Designing an antibody against a Clostridium estertheticum protein

A phenylalanine on a helix, touched by both antibody chains, marks this site on phosphoribosylglycinamide formyltransferase from Clostridium estertheticum.

The target sequence, possibly a single domain, is: MPIKEAVKIVMFKCDVSLTQLVHLLNEKYDCQDTIQNLEKKINKGTLKYREAEEIAEVLGYEIQWVKNRRLMC

The starting antibody Fv is: VH: QVQLQESGPGLVKPSETLSLTCTVSGGSVSSSNVQWGWIRQPPGKGLEWIGSILSSGSTDYNPSLKSRVTISVDTSKNQFSLKMNSMTAADTAVYYCARAERFLVPLPEPVVRPVFAYWGQGTLVTVSS VL: QSALTQPPSVSGAPGQRVAISCTGSSADTLVGYIFHWYQQLPRTAPKLLIYGNSERASGVPDRFSGSQSGTSASLVITGLQPEDEADYFCQSSDSWRGVWVFGTGTKVTVL

Here is the predicted structure of the unmutated complex.
């Protein structure tokens, strides 16, 4: 699932707007991101992995790598 | 049991700033599971959402009003407030404060949504010279 | 300019069925797919009637029902009674933008 859709689904489930998300991120992680800049990164899929983890954390989610049972390892 | 009461001037002159306060009783304005909103209704017309605030201080505003609206919380008085600059005759309306409660919506995957479950009685604000 | 469009009025005799539509603009679909309904009796504050498309608020009779399809919603009143004469507003939101939108309102008249 693309990061744009994943973030939007979680925000819909949590009822968190872009404004609220920026507020939560700036409160917890000494960043000064703007609403416009964050929206741009989400929509273009240019979020760094660390940024995605921070978004998930403030929304009460955790990003997990699940082993695919079809793999030979 | 939660009650909301609007207070403020009923008459405002054109170009002046409206200040309204909503006093909350039977609950805390600091509750982490609710949102506090302001809604207005011009006489004989429909409802218009002005904005909402969470206890964290995060706000969302109606885009058409955002440039002249501020909503704030005073936890020491258990109140939240509306300030609206540059009032005109078009802003004459009944102003309601409201509390949005979190409700479970049973979609295929259930979600929780804030819904305005408690409303004040409303206060008429007339903008006239 | 986002709005949810409702008919300005509907009417029915006691015991009849009335339906109120709530339609988002196709050109500006800022609203979500979750609708709430409020009843406003004359000179009173709005009261929550239906939430989450179809869930009745506490104390609301089962003659009130709601449904949703696409970007539209419907409120149905069966067994219409004189005390149902009121204004009815739908409401939805755009969670991404944090914008709350009320419908234009419908006056229900009991003949």

Every structure here is computed, so read each binding effect as a prediction rather than a measurement. Numbering is sequential along each chain. Binder residues are labeled heavy-chain or light-chain; unlabeled residues belong to the target.

The first candidate carries heavy-chain S58K and R113K. The original serine touches His23, while the arginine lies against Phe12 and hydrogen-bonds to its backbone. This pair tends to worsen predicted binding. No reliable pose emerges, leaving the cause open.

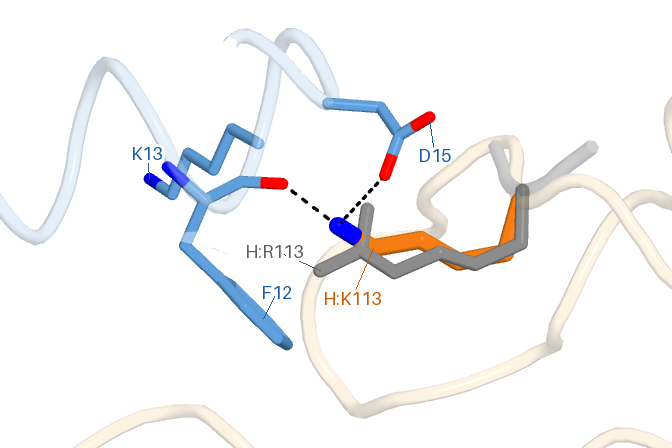
Heavy-chain R113K near Phe12, Lys13 and Asp15, with the old side chain gray, the new orange and the target's residues blue. Throughout, dashed lines are the polar contacts of just the one model drawn; only those that persist from model to model count as bonds in the text.

Heavy-chain D60N and V111E replace an aspartate hydrogen-bonded to Ser17 and Gln20 and a valine resting on Phe12. Taken together, they appear to strongly disfavor modeled binding. The pose is uncertain, but a charge may suit the nonpolar ring poorly.

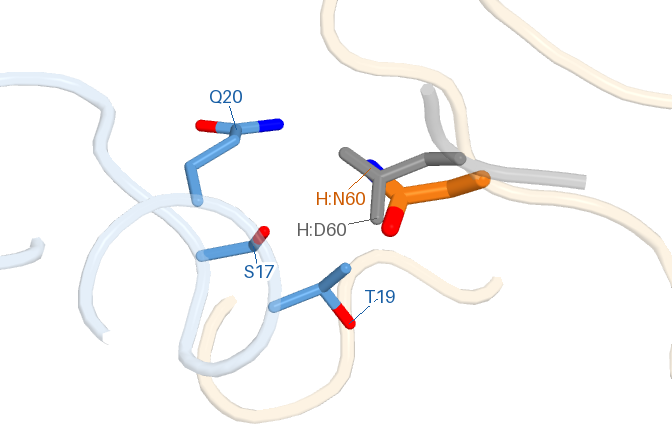
Heavy-chain D60N near Ser17, Thr19 and Gln20.

Heavy-chain L54Y and E109D alter a leucine against Gln20 and a glutamate salt-bridged to Lys13. Incorporating them is predicted to boost affinity, and both enter the baseline. The tyrosine still meets Gln20 and adds a hydrogen bond to Ser17, while the shorter acid keeps the bridge. Heavy-chain Arg102 gains contact with Asp15, heavy-chain Ser56 takes over at His23, and heavy-chain Asp60 releases Gln20. The added polar contacts may explain the gain, though neither mutation is tested alone.

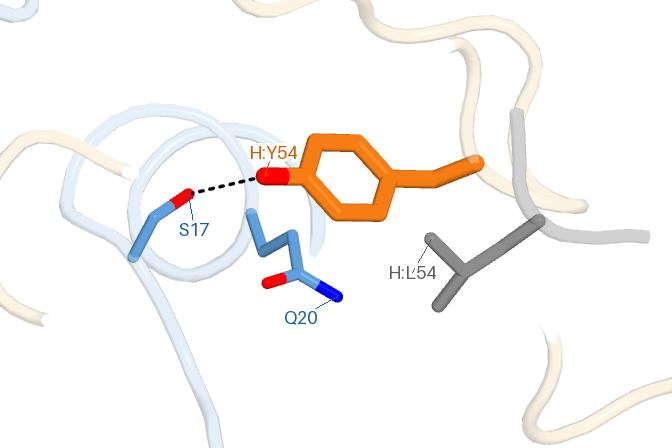
Heavy-chain L54Y beside Ser17 and Gln20.

Heavy-chain Y54R replaces that tyrosine at Ser17 and Gln20, and light-chain I34T replaces an isoleucine on Phe12. Once they are introduced, the antibody is expected to bind far more weakly. It cannot be placed reliably; threonine plausibly offers the ring too little nonpolar surface.

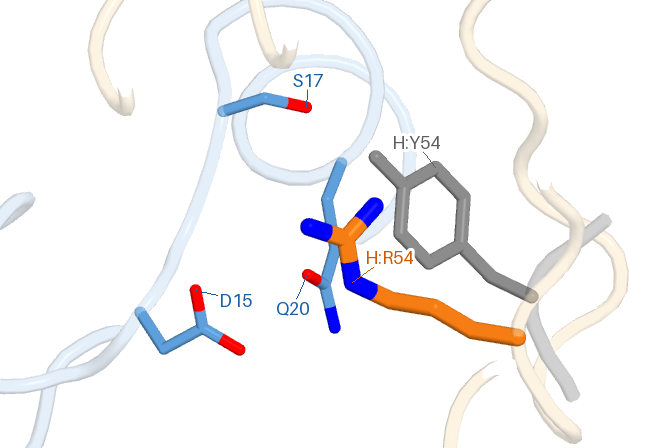
Heavy-chain Y54R near Asp15, Ser17 and Gln20.

The binder is next changed by heavy-chain D60Q and light-chain R97I. The aspartate bonds to Ser17 and Thr19 in this baseline, and the arginine pairs with Glu39. What follows for predicted binding is severe impairment. Both replacements only graze the target around Ser17. New bonds to Asp15 elsewhere apparently cannot repay the lost hydrogen bonds and salt bridge.

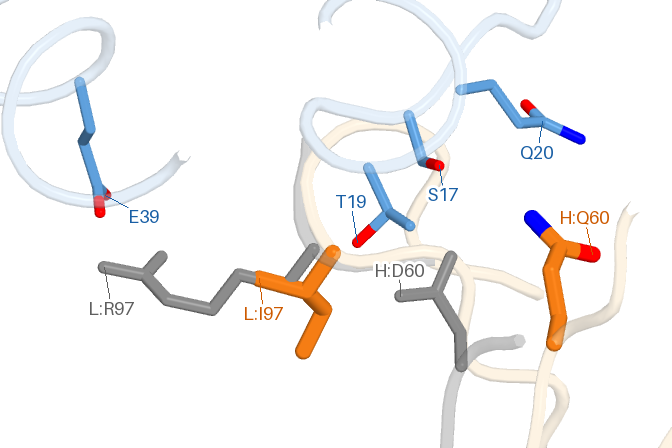
Heavy-chain D60Q and light-chain R97I with Ser17, Thr19, Gln20 and Glu39.

Consider heavy-chain V111E, at a valine touching Phe12 and Lys13, with light-chain Y33I, at a tyrosine lacking steady target contact. They tend to worsen modeled binding greatly, and no dependable pose results. A second large loss involving this glutamate suggests that its position needs a nonpolar side chain.

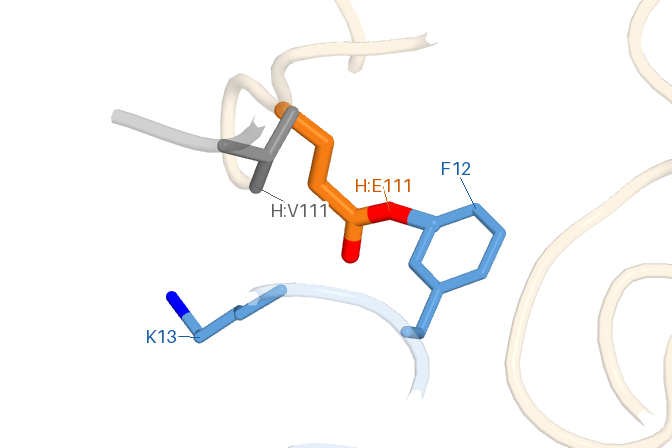
Heavy-chain V111E beside Phe12 and Lys13.

Heavy-chain Q35K changes a glutamine brushing Asp15, while heavy-chain Y54L removes the tyrosine at Ser17 and Gln20. Together they appear binding-neutral in the model and are not kept. Lysine forms a salt bridge with Asp15, and leucine retains only the Gln20 contact, so gain and loss may cancel.

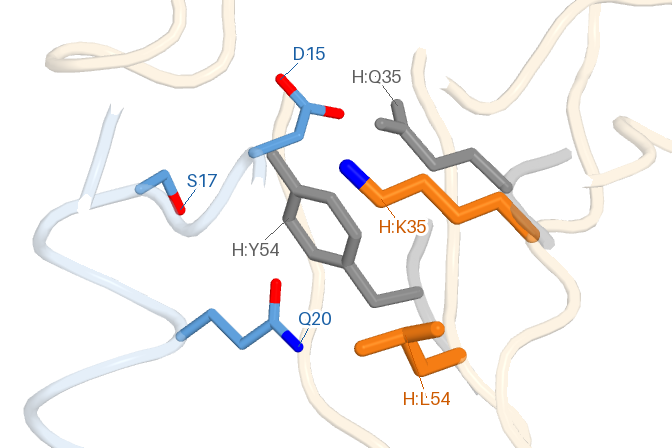
Heavy-chain Y54L and Q35K with Asp15, Ser17 and Gln20.

Heavy-chain Y54R, at the Ser17 and Gln20 contact, now accompanies light-chain Y33E, where the tyrosine has no regular partner. Incorporating both is predicted to reduce affinity sharply. The pose is unresolved, but both arginine candidates fare badly, suggesting that a flexible cation substitutes poorly for the ring.

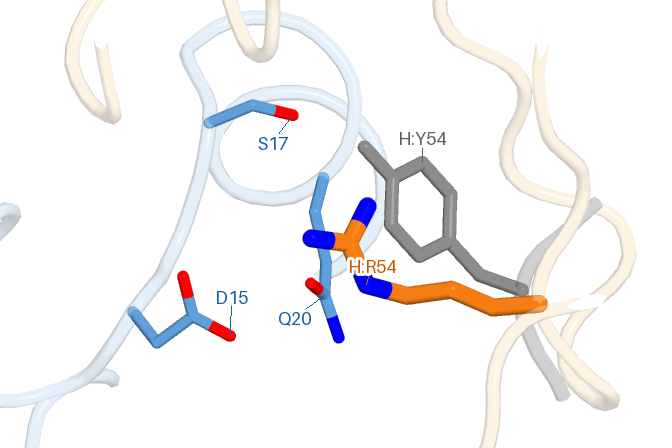
Heavy-chain Y54R with Asp15, Ser17 and Gln20.

Heavy-chain Y54L changes the same contact alongside light-chain G98P, at a glycine skimming Ser17. With these introduced, the antibody becomes a much weaker predicted binder, without a trustworthy pose. Because leucine is tolerated in other designs, suspicion falls on proline, which may distort the loop carrying light-chain Trp96 and Arg97.

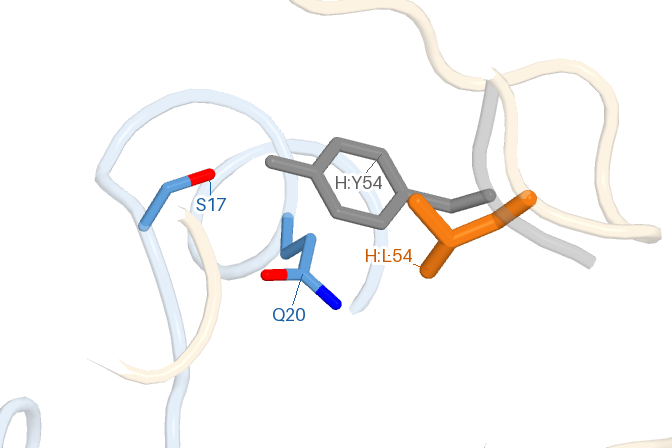
Heavy-chain Y54L overlaid on the baseline pose, near Ser17 and Gln20.

Heavy-chain Y54Q and D109S replace the tyrosine bonded to Ser17 and the acid paired with Lys13. What follows is a large computed impairment. No clear pose shows why, although losing both an aromatic surface and a charge pair could be costly.

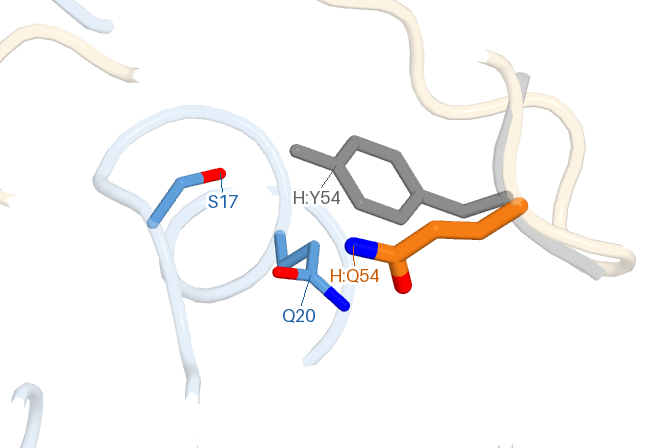
Heavy-chain Y54Q overlaid on the baseline pose, near Ser17 and Gln20.

Consider heavy-chain S58D, at a serine lightly touching Thr19 and His23, and heavy-chain D60E, at the aspartate bonded to Ser17 and Thr19. They tend to worsen predicted binding. The new aspartate settles against Thr19 and His23 and glutamate keeps both bonds, but heavy-chain Tyr54 loses Ser17. The longer acid may crowd its neighbors, or the nearby negative charges may repel.

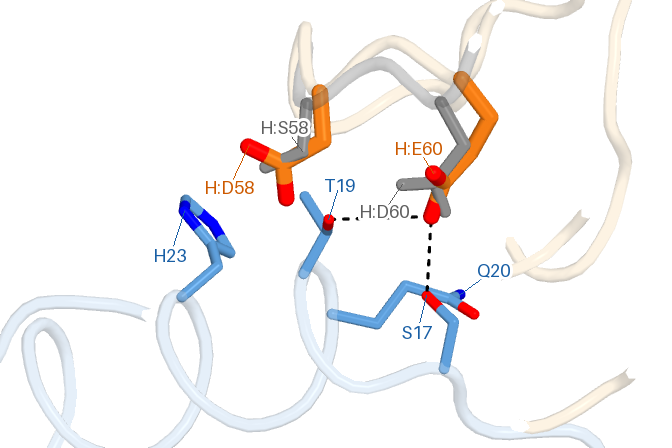
Heavy-chain D60E and S58D with Ser17, Thr19, Gln20 and His23.

Heavy-chain Y54K and P114E replace the tyrosine at Ser17 and Gln20 and a proline against Asp15. Taken together, they appear to disfavor modeled binding heavily. The geometry is uncertain, but glutamate may repel Asp15, and lysine may share arginine's difficulty replacing the ring.

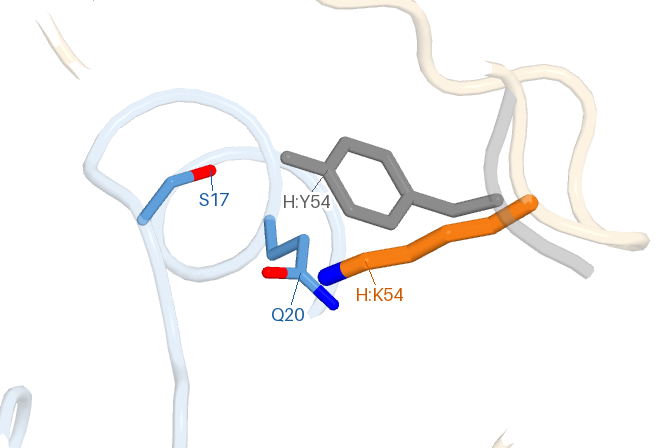
Heavy-chain Y54K overlaid on the baseline pose, near Ser17 and Gln20.

Heavy-chain R102K and V112P alter an arginine gripping Asp15 by side chain and backbone, and a valine bonded backbone to backbone with Lys13. Incorporating them is expected to leave affinity about the same, and the baseline stands. Lysine keeps the Asp15 salt bridge, while proline, lacking an amide hydrogen, loses the backbone bond. Heavy-chain Asp109 also releases Lys13, but a new bridge from heavy-chain Arg113 to Asp15 may compensate.

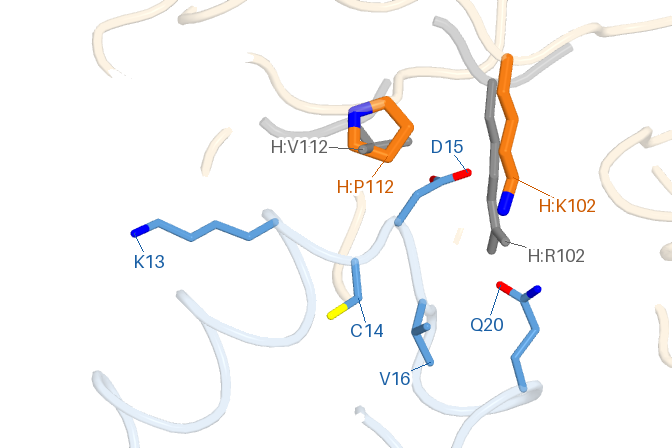
Heavy-chain R102K and V112P with Lys13, Cys14, Asp15, Val16 and Gln20.

Heavy-chain V112Y and R113A change that valine at Lys13 and the arginine holding Phe12. Once they are introduced, the antibody becomes a weaker binder in the model. Tyrosine only brushes Lys13 and Asp15, and alanine makes no lasting contact, so a loosened hold on this helix is the likely cost.

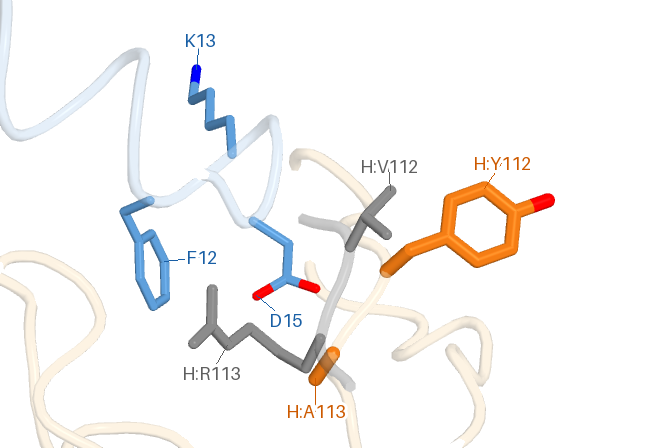
Heavy-chain V112Y and R113A with Phe12, Lys13 and Asp15.

Heavy-chain S58T and light-chain I34L modify the serine grazing Thr19 and His23 and the isoleucine on Phe12. The predicted result is essentially no net effect, and neither is retained. Threonine sits more snugly, leucine still covers Phe12, and heavy-chain Tyr54 shifts its hydrogen bond to Gln20. These conservative swaps seem to preserve the necessary chemistry.

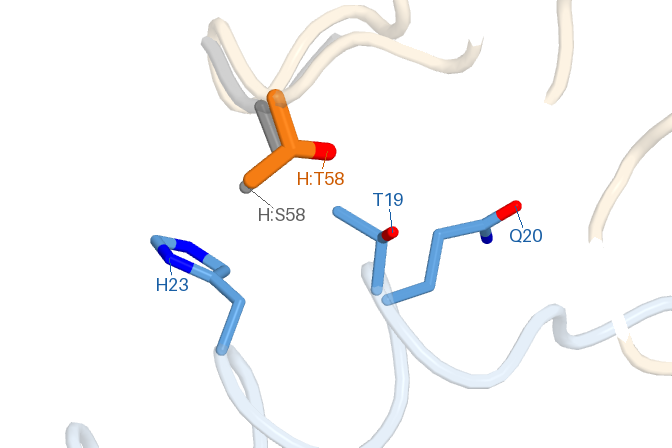
Heavy-chain S58T near Thr19, Gln20 and His23.

Consider heavy-chain D109N and R113K, at the Lys13 salt bridge and the Phe12 contact, which tend to worsen computed binding. Lysine preserves the Phe12 interactions, but neutral asparagine lets go of Lys13, and contacts with Ser17 and Asp15 disappear elsewhere. The missing charge may contribute, although both candidates with this lysine lose ground.

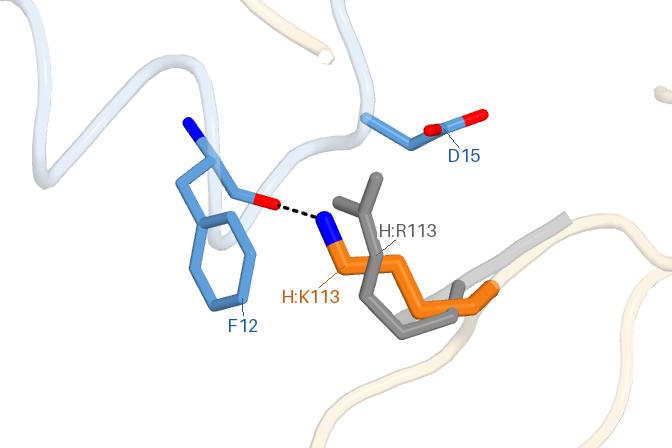
Heavy-chain R113K beside Phe12 and Asp15.

Heavy-chain V112T and P114N replace the valine bonded to Lys13's backbone and the proline against Asp15. Taken together, they appear to strongly favor predicted binding, and both join the baseline. Threonine keeps the backbone bond. Asparagine hydrogen-bonds to Asp15's side chain and backbone, and also engages it through its own backbone, where proline has no hydrogen to donate. Heavy-chain Arg102 moves from Asp15 to Cys14's backbone. The new network plausibly drives the gain, though threonine's share cannot be separated.

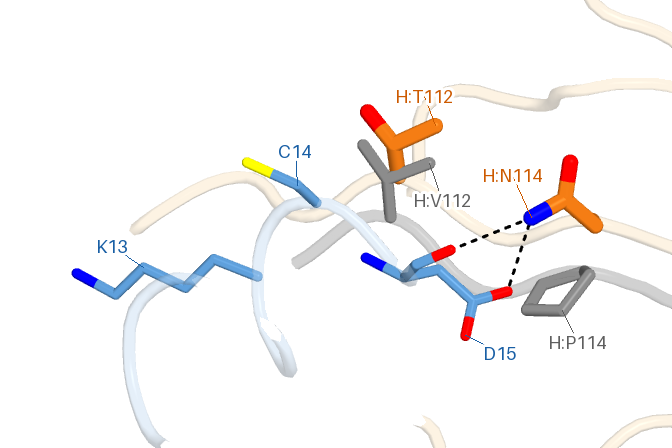
Heavy-chain V112T and P114N with Lys13, Cys14 and Asp15.

The best design overall, predicted to bind far better than the start, carries heavy-chain L54Y, E109D, V112T and P114N: VH: QVQLQESGPGLVKPSETLSLTCTVSGGSVSSSNVQWGWIRQPPGKGLEWIGSIYSSGSTDYNPSLKSRVTISVDTSKNQFSLKMNSMTAADTAVYYCARAERFLVPLPDPVTRNVFAYWGQGTLVTVSS VL: QSALTQPPSVSGAPGQRVAISCTGSSADTLVGYIFHWYQQLPRTAPKLLIYGNSERASGVPDRFSGSQSGTSASLVITGLQPEDEADYFCQSSDSWRGVWVFGTGTKVTVL

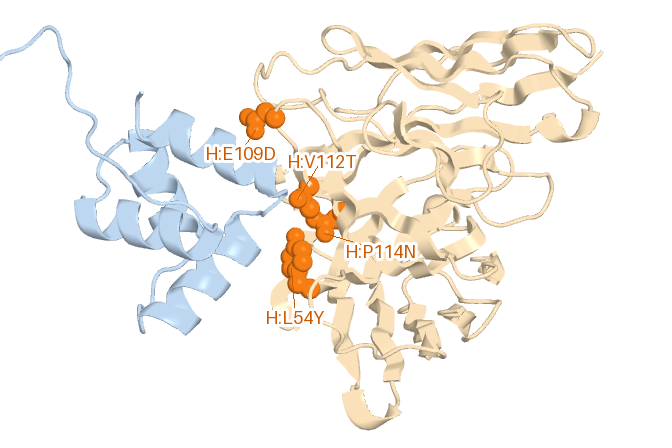
The final complex, with the target pale blue, the binder pale orange and the mutated side chains as orange spheres.

The predictions favor nonpolar cover around Phe12 and Lys13, from light-chain Ile34 or leucine and heavy-chain Val111, supported by heavy-chain Arg113 and an acid at heavy-chain 109. Along Asp15 to Gln20 they favor well-fitted hydrogen-bonding groups: heavy-chain Asn114, accompanied by heavy-chain Thr112, an aromatic hydroxyl at heavy-chain 54 and a short acid at heavy-chain 60. Light-chain Trp96, never varied, nestles among Lys8, Met11, Leu18 and Ile42, while light-chain Arg97 pairs with Glu39. With the caution that all mutations come in pairs, the predictions argue against positive charge at heavy-chain 54, glutamate at heavy-chain 111 or 114, replacing heavy-chain Asp60 or Arg113, and proline at light-chain 98.